Student: The target is the YdaS antitoxin of the YdaST toxin-antitoxin system, from Gammaproteobacteria.

Target sequence: MNIYQQLVKHFNSQLATAAALNVDQSTVSGWVRGKHGMSAITAIKAERLTGGAFKATQLCSELSELASAEMNFTQKQAK

Starting antibody Fv: VH: QVQLKESGPGLVAPSQSLSITCTVSGFSFTNTVDNWVRQPPGKGLEWLGMIRSDGDTRYNSALKSRLSISKDNSKSQVFLKMNSLHTDDTARYYCARMQRAGMLYWGQGTTLTVSS VL: DIQMTQSPASLSASVGETVTITCRASGNIENFLAWYQQKQGKSPQLLVYYASNLEDGVPSRFSGSGSGTQYSLKINSLQPEDFGSYYCQHDYDYGSTFGGGTKLEIK

Predicted structure:
């Protein structure tokens, strides 16, 4: 079960997830099916609306890649 | 669906330590936030702290020097430890699982009495 | 730390009346506020999350409102089963604080 299927289960349905995140149900379906990724803004909202159960870096690959890049940069600077 | 049950010692002397276990059963989530909340007799709710599924913790700042929250995912258990008990720690202790930005699932609570 | 001031501390009302309970936060909590009902001897139950969203199974006579630092729980057409204690709770900063509670008694 991918992370978006878990998120949908957390809200009980694709419709409920869409309502909570203020997106169309087709957008949620697209996440679940791998048609497109979740935006950073929506991922941050989802993290907050789940009380932190889902991290934005789990939901948005762009945020995950940015967090990894910042960690590598910080380790380089700390030498 | 999701059910939580607290178990603890019931009666403890002052200055000793408390350990309470929350056992989670029913529908399983992989991404969770579990909270500890207490309520002294006749008083309101007091948040103690929380633990995320990845082990990250947060504590009530007034109590954090005495609190430790941990978990065992293999047993579906969450633990509260509180050191240096006072009679003021007498309360009903709850575990609660957060859902949609709120604590949707609560255990029935377990009573701790701190008395000499 | 964000402090929650809940009022009134106690409230008496008759069946059929409308009551309002308020919570004020010491700083902006951006709607990350929940309301709970607790009946005597029972565990708390979630009524409202994210300031205004009713949890499934909560009667529509309950409503939450507010933004920023001021939030309210309204109960229309009060029923005998509504008496008990009510608490607000924020989780804005991944720490949490409950309001002091409101004891609602039926006349």
């Amino acid at each position: 079960m991918n992370i978006y299927q878990q998120l949908v289960k957390h809200f009980n349905s694709q419709l409920a997830t869409a309502a909570a995140l203020n997106v169309d149900q087709s957008t949620v379906s697209g996440w679940v099916r791998g048609k497109h990724g979740m935006s950073a803004i929506t991922a941050i909202k989802a993290e907050r609306l789940t009380g932190g159960a889902f991290k934005a870096t789990q939901l948005c690959s762009e945020l995950s890649e940015l967090a990894s890049a910042e960690m590598n940069f910080t380790q380089k600077q700390a030498k | 669906q999701v059910q939580l049950k607290e178990s603890g010692p019931g009666l403890v002397a002052p200055s000793q330590s408390l350990s309470i276990t929350c056992t989670v059963s029913g529908f399983s989530f992989t991404n969770t936030v579990d909270n500890w909340v207490r309520q002294p007799p006749g008083k309101g709710l007091e948040w103690l702290g929380m633990i995320r599924s990845d082990g990250d913790t947060r504590y009530n700042s007034a109590l954090k020097s005495r609190l430790s929250i941990s978990k065992d995912n293999s047993k579906s258990q969450v633990f509260l430890k509180m050191n240096s008990l006072h009679t003021d720690d007498t309360a009903r202790y709850y575990c609660a699982r957060m859902q949609r930005a709120g604590m949707l699932y609560w255990g029935q609570g377990t009573t701790l009495t701190v008395s000499s | 730390d964000i402090q929650m001031t809940q009022s009134p501390a106690s409230l008496s009302a008759s069946v059929g009346e409308t009551v309002t309970i308020t919570c004020r936060a010491s700083g902006n909590i951006e709607n990350f506020l929940a309301w709970y009902q607790q009946k005597q001897g029972k565990s708390p139950q979630l009524l409202v999350y994210y300031a205004s969203n009713l949890e499934d199974g909560v009667p529509s006579r309950f409503s939450g409102s507010g933004s920023g630092t001021q939030y309210s729980l309204k109960i229309n057409s009060l029923q005998p089963e509504d008496f008990g204690s009510y608490y607000c709770q924020h989780d804005y900063d991944y720490g949490s604080t409950f309001g002091g509670g409101t004891k609602l008694e039926i006349k």

Tutor: The structures and outcomes we discuss are a model's predictions, plausible but not verified by measurement.

Student: Numbering sequentially along the heavy chain (HC) and light chain (LC), do HC Phe29Leu, Val33Ala and Ala101Met make this binder stickier?

Tutor: No, it is predicted to be far less sticky. In the starting design, HC Phe29 rests against target Lys9, HC Val33 against target Ala53, and HC Ala101 makes a backbone-to-backbone hydrogen bond with target Leu49. The variant has no reliable pose. Shrinking two side chains may leave gaps while methionine crowds a close approach, but we can't separate those effects.

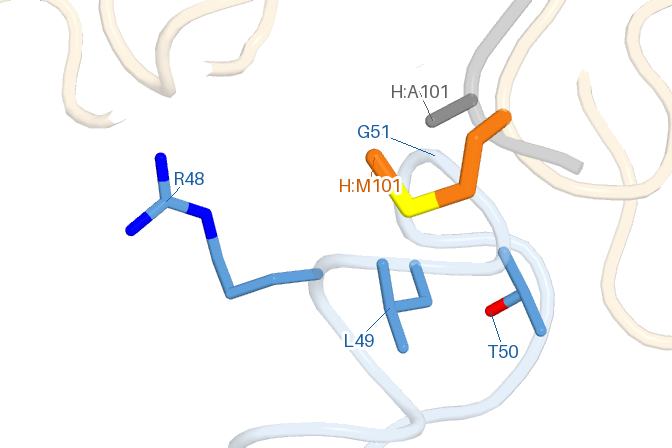
HC Ala101Met overlaid on the earlier pose near target Arg48 to Gly51, with the old side chain gray, the new one orange and target residues blue. These views use one predicted model apiece and draw its polar contacts as dashes; the description keeps to bonds found in a majority of the models.

Student: Suppose I say HC Asn31Asp, Asp54Ala and Arg100Lys would impair recognition. True?

Tutor: True, predicted recognition is badly impaired. HC Asn31 hydrogen-bonds to target Gln58 and the Ala53 backbone, HC Asp54 forms a salt bridge with target Lys55, and HC Arg100 bonds to the target His10 backbone and touches Phe11. No trustworthy pose emerges. Aspartate lacks asparagine's hydrogen-bond donor, alanine has no charge, and lysine lacks arginine's flat tip, so any could contribute.

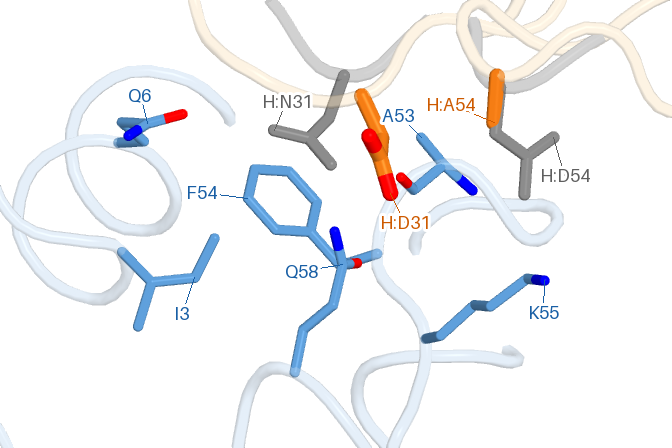
HC Asn31Asp and Asp54Ala overlaid on the earlier pose, near target Ala53, Lys55 and Gln58.

Student: Real talk, is HC Asn31Phe bad news for binding?

Tutor: No, good news: predicted binding rises. This CDR-H1 position gives up its hydrogen bonds, and the ring instead lies against target Ile3, Gln6, Phe54 and Gln58. HC Asp56 also gains a salt bridge with target Lys55. Covering a partly hydrophobic patch seems worth more than the asparagine's polar contacts. This becomes the working design.

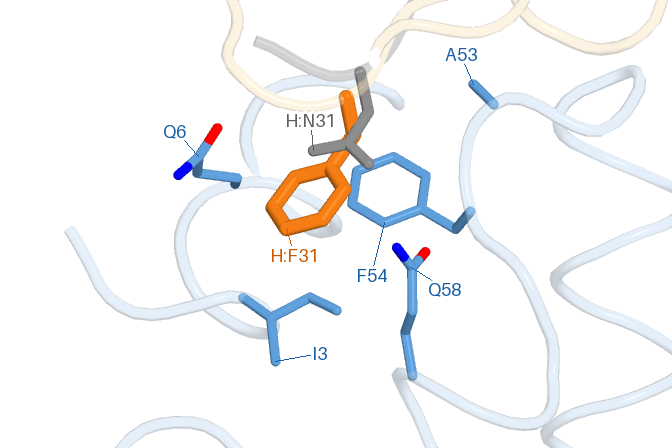
HC Asn31Phe among target Ile3, Gln6, Phe54 and Gln58.

Student: Does HC Met98Ile make it stickier?

Tutor: No, far less sticky in the model. HC Met98, in CDR-H3, lies against target Gly51, and with isoleucine the binder can't be placed with confidence. A branched side chain may fit poorly in these particular surroundings, though the contacts don't settle it.

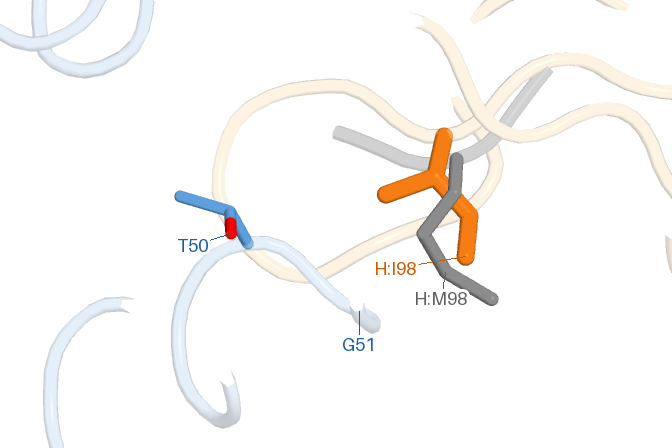
HC Met98Ile beside target Thr50 and Gly51.

Student: I claim that HC Phe27Val and Thr30Leu with LC Asp93Pro would impair recognition. True?

Tutor: Not true; recognition is expected to improve. HC Val27 only grazes target Lys9, but neighboring HC Ser28 gains a backbone hydrogen bond to it. HC Leu30 trades hydrogen bonds to target Gln6 for packing. LC Pro93 leans on target Arg48, where aspartate had no lasting contact.

The costs include a backbone bond from HC Arg100 to target His10, and LC Tyr94's contacts with target Glu47 and Gly52. The new packing may outweigh them, but no single mutation can take the credit. All three join the working design.

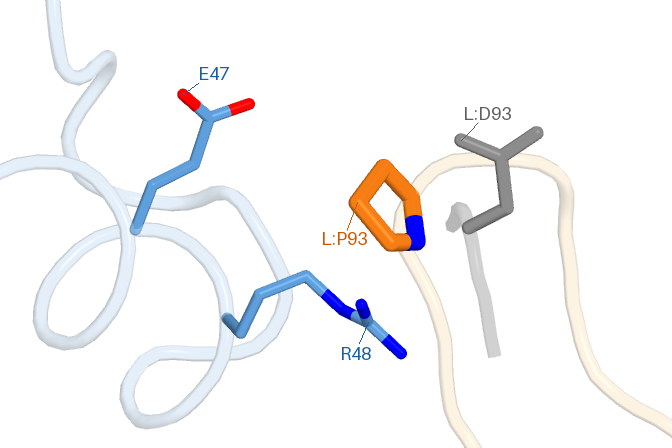
LC Asp93Pro beside target Glu47 and Arg48.

Student: Is HC Gln99Asn bad news for binding?

Tutor: Yes, predicted binding suffers badly. HC Gln99 sits against target His10 and hydrogen-bonds to it through both backbone and side chain. Asparagine keeps the amide but is one carbon shorter, and the pose becomes uncertain. Reach probably matters here.

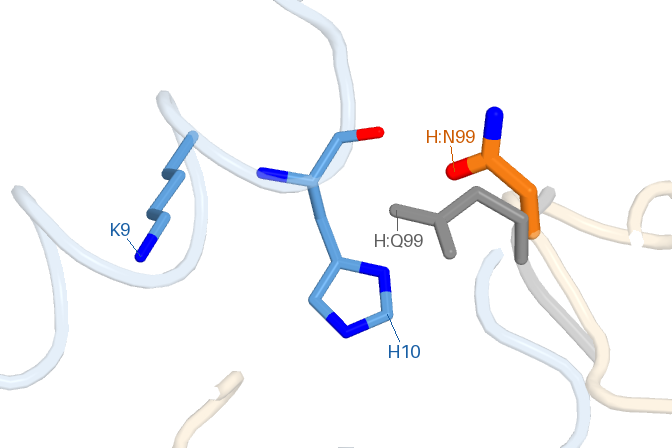
HC Gln99Asn overlaid on the earlier pose, near target Lys9 and His10.

Student: Do HC Phe31Pro and Gln99Glu with LC Pro93Gly make it stickier?

Tutor: No, the prediction is far less sticky, with no dependable pose. The variant removes the ring covering target Ile3 and Phe54, puts a charge in place of the amide at target His10, and swaps the rigid proline on target Arg48 for flexible glycine. With three contact sites disturbed, blame can't be assigned.

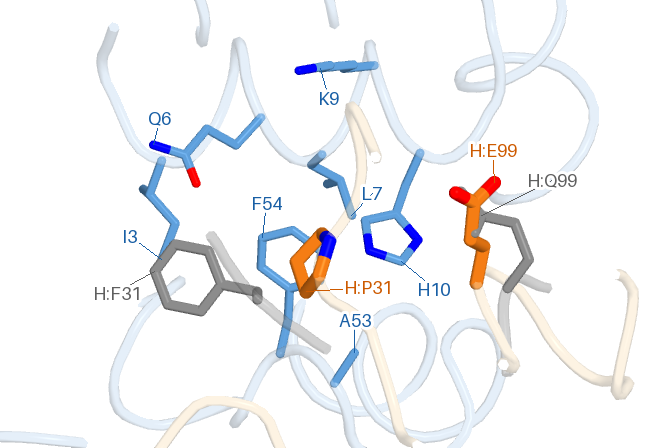
HC Phe31Pro and Gln99Glu overlaid on the earlier pose, near target Ile3, Gln6, His10 and Phe54.

Student: HC Leu30Phe and Ala101Pro with LC Phe32Met would impair recognition. True?

Tutor: True, modelled recognition is severely impaired. HC Leu30 had rested on target Gln6, and LC Phe32 on target Arg48 and Leu49, but the variant finds no convincing pose. Proline has no backbone NH and restricts the loop, which could upset the bond from HC position 101 to target Leu49. Losing the LC ring or enlarging HC Leu30 might also hurt.

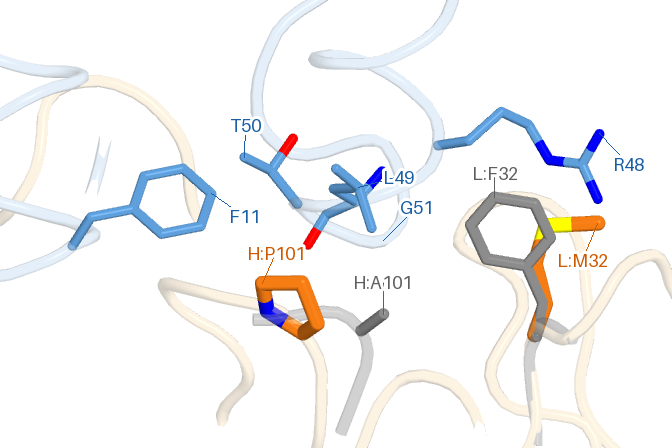
HC Ala101Pro and LC Phe32Met overlaid on the earlier pose, near target Arg48 and Leu49.

Student: Honestly, are HC Leu30Pro, Arg100Gln and Ala101Val bad news?

Tutor: Yes, binding is expected to suffer greatly. The old residues met target Gln6, His10, Phe11 and Leu49, and now the pose is unresolved. Proline could bend CDR-H1, glutamine offers target Phe11 less surface than arginine, and valine adds bulk beside a backbone bond. Which matters most is unclear.

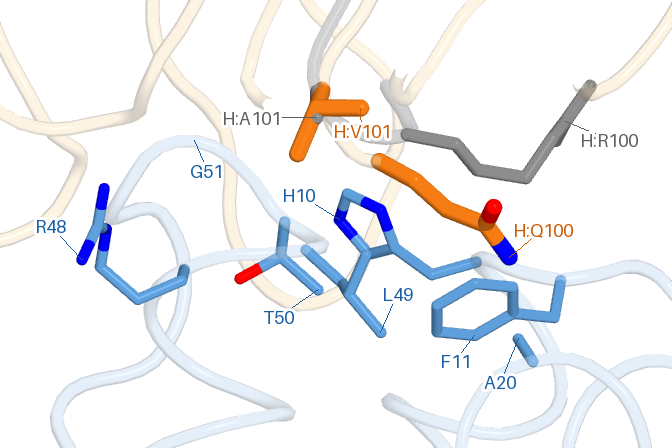
HC Arg100Gln and Ala101Val overlaid on the earlier pose, near target His10, Phe11 and Leu49.

Student: Does HC Val33Thr make it stickier?

Tutor: No, it comes out far less sticky in the prediction. HC Val33 nestles against target Gly52 and Ala53. Threonine, similar in shape, hydrogen-bonds to the backbone of target Gly51 and Ala53, while HC Arg100 loses its bond to the target His10 backbone. The new bonds may not repay the cost of stripping water from a hydroxyl, so this spot seems to prefer a nonpolar group.

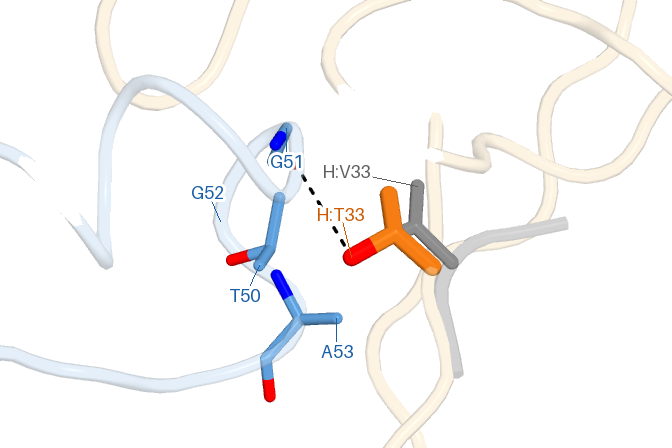
HC Val33Thr beside target Gly51, Gly52 and Ala53.

Student: LC Asp91His would impair recognition. True?

Tutor: Not true; predicted recognition improves. LC Asp91, in CDR-L3, only brushes target Gly51, whereas histidine hydrogen-bonds to the target Arg48 backbone. HC Arg100 also switches to bonding target His10 through its own backbone. Histidine can donate a hydrogen bond to a carbonyl and charged aspartate cannot, which may explain the gain. The working design takes it on.

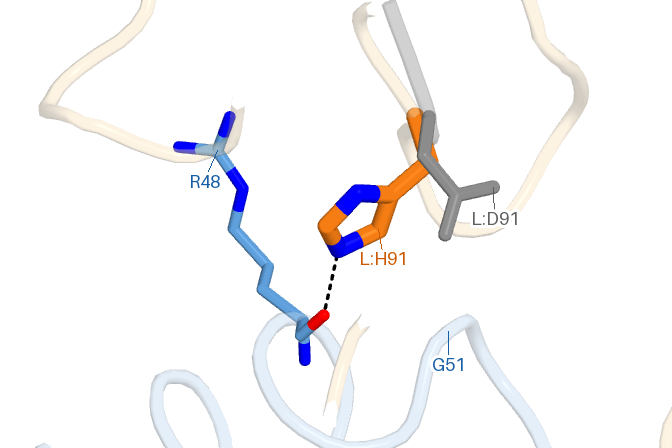
LC Asp91His beside target Arg48 and Gly51.

Student: Are HC Met98Ile and Gly102Ala with LC Glu30Asp bad news for binding?

Tutor: No, good news: computed binding rises. HC Ile98 only skims target His10, Thr50 and Gly51, and HC Ala102, like the glycine, has no steady contact. LC Asp30 keeps the salt bridge with target Arg48 and adds packing. LC Tyr50 gains a hydrogen bond to the target Leu49 backbone, and LC His91 now touches target Gly51 and bonds to its backbone. HC Ala101 loses its packing on target Leu49 but keeps the backbone bond.

HC Met98Ile fared badly alone in an earlier design, so its effect apparently depends on context. Perhaps the loops settle differently now. All three carry forward.

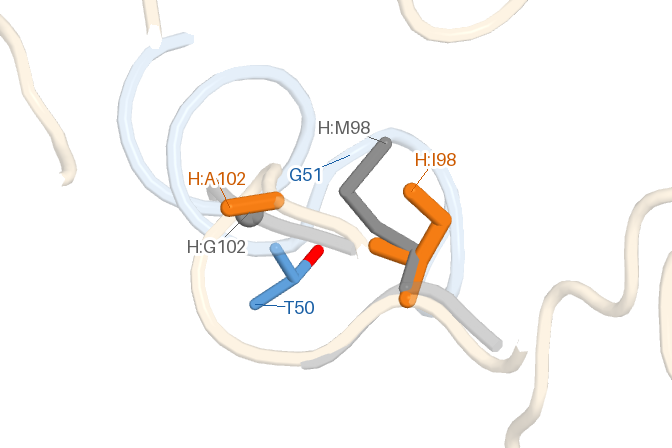
HC Met98Ile and Gly102Ala near target Thr50 and Gly51.

Student: Does HC Leu30Ile make it stickier?

Tutor: No, it is predicted to be about equally sticky. Isoleucine rests on target Gln6 as leucine does, though LC Asp30 loses its packing on target Arg48. Branching seems unimportant here, and the working design keeps leucine.

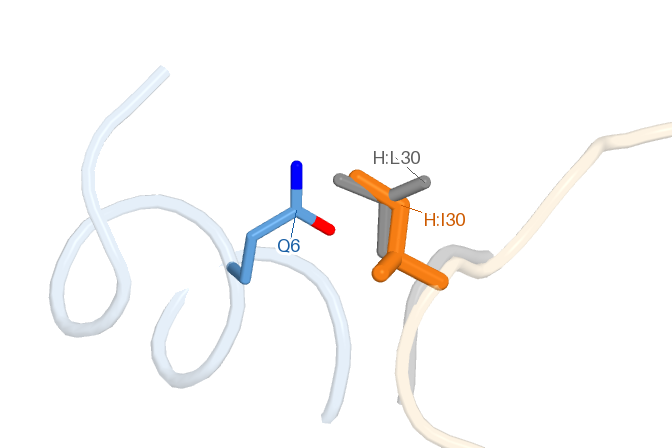
HC Leu30Ile beside target Gln6.

Student: HC Phe29Asp would impair recognition. True?

Tutor: Not true; recognition stays steady in the model. The ring's contact with target Lys9 becomes a salt bridge, and HC Ser28 loses its backbone bond to that lysine. Lysine offers both a hydrocarbon stem and a charged tip, so the trade may be roughly even. Phenylalanine stays.

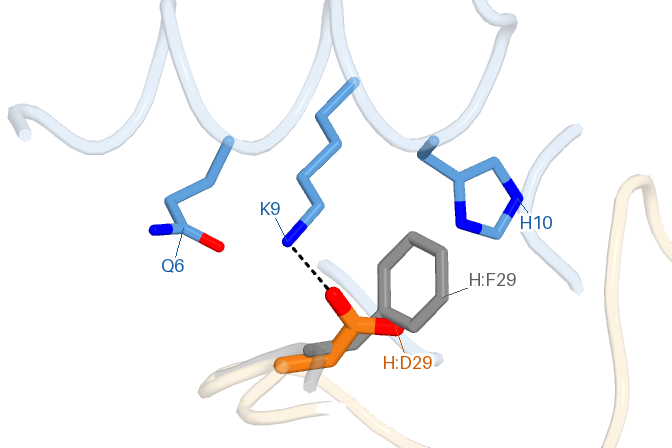
HC Phe29Asp near target Gln6, Lys9 and His10.

Student: Real talk, are HC Leu30Lys and Asp54Gly with LC Ile29Val bad news?

Tutor: No, the prediction is neutral news. HC Lys30 hardly reaches target Gln6, HC Gly54 gives up the salt bridge to target Lys55, and LC Val29 loses a faint contact with target Arg48. HC Arg52 also drops its bond to the target Ala53 backbone. These contacts look dispensable in this design, though effects could cancel. The working design is unchanged.

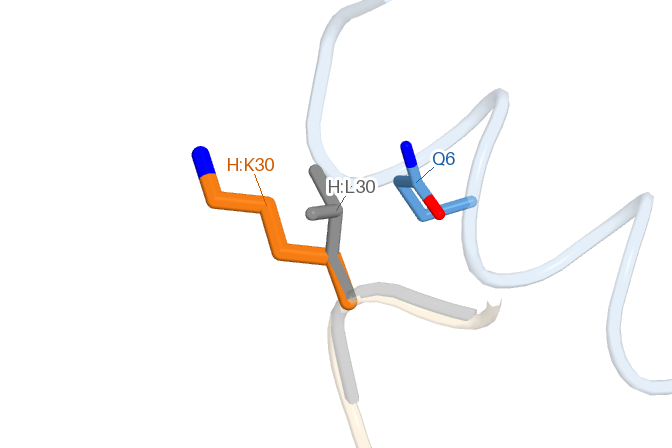
HC Leu30Lys beside target Gln6.

Student: Does HC Ala101Leu make it stickier?

Tutor: No, it is expected to be far less sticky. Leucine touches target Leu49, but the backbone-to-backbone bond disappears. So do hydrogen bonds from HC Gln99 to target His10 and from LC Tyr50 to target Leu49, along with LC Asp30's packing on target Arg48. Bulk probably holds the loop away from the target. That fits the earlier methionine, proline and valine variants, although those carried other mutations.

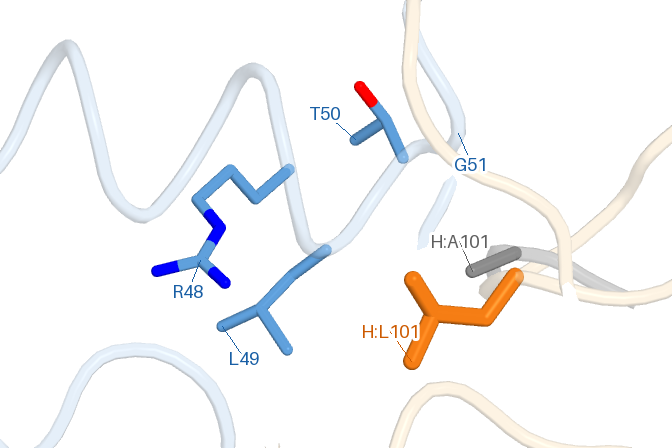
HC Ala101Leu near target Arg48, Leu49, Thr50 and Gly51.

Student: LC His91Arg would impair recognition. True?

Tutor: Not true; predicted recognition holds about level. Arginine keeps the hydrogen bond to the target Gly51 backbone without histidine's packing. HC Leu30 gains a backbone bond to target Gln6 and LC Tyr94 meets target Glu47, while LC Asp30 and Pro93 lose some packing. Both histidine and arginine are donors, which may be what counts. Histidine stays.

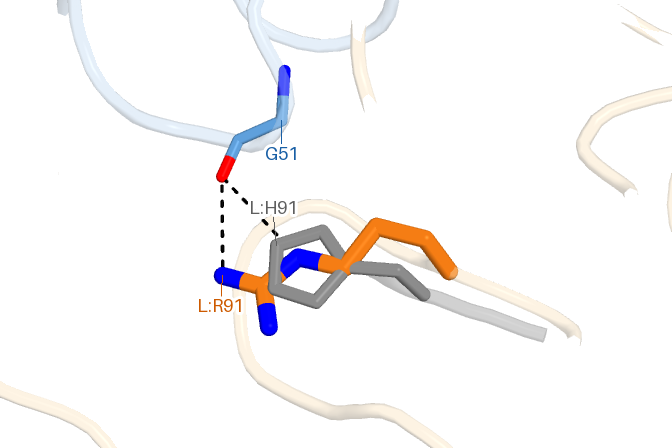
LC His91Arg beside target Gly51.

Student: Which design is best overall?

Tutor: The working design, carrying HC Phe27Val, Thr30Leu, Asn31Phe, Met98Ile and Gly102Ala with LC Glu30Asp, Asp91His and Asp93Pro. It is predicted to bind far better than the start, with a confidently modelled interface.

Its sequence: VH: QVQLKESGPGLVAPSQSLSITCTVSGVSFLFTVDNWVRQPPGKGLEWLGMIRSDGDTRYNSALKSRLSISKDNSKSQVFLKMNSLHTDDTARYYCARIQRAAMLYWGQGTTLTVSS VL: DIQMTQSPASLSASVGETVTITCRASGNIDNFLAWYQQKQGKSPQLLVYYASNLEDGVPSRFSGSGSGTQYSLKINSLQPEDFGSYYCQHHYPYGSTFGGGTKLEIK

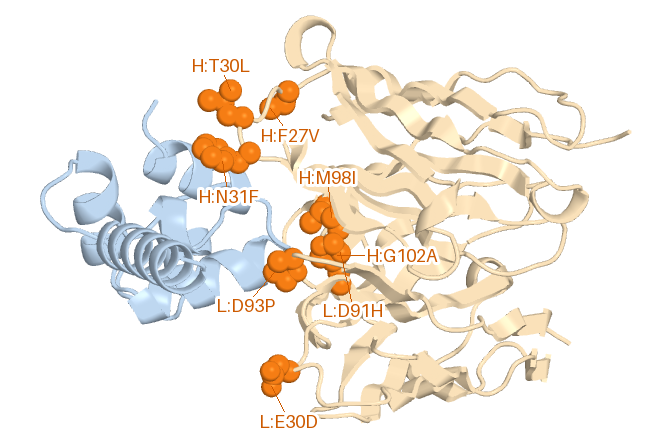
The whole final complex, with the target pale blue, the binder pale orange and side chains that differ from the start as orange spheres.

Student: So what does this target want from a binder?

Tutor: The predictions favor a close fit to the target's backbone from Arg48 to Ala53, where a helix runs into a loop. That means small alanine at HC 101 against target Leu49, nonpolar valine at HC 33 against target Gly52 and Ala53, and a hydrogen-bond donor such as histidine or arginine at LC 91.

They also favor an aromatic ring at HC 31 over target Ile3 and Phe54, and glutamine's full reach at HC 99 for target His10. The best design has HC Arg100 on target Phe11, and LC Asp30, Phe32, Tyr50 and Pro93 around target Arg48 and Leu49, though none of these is tested alone.

HC 29 and 30 tolerate some variety, and the HC Asp54 salt bridge looks optional. The predictions argue against bulk at HC 101, a hydroxyl at HC 33, a shorter amide at HC 99, and assuming that isoleucine at HC 98 suits every background.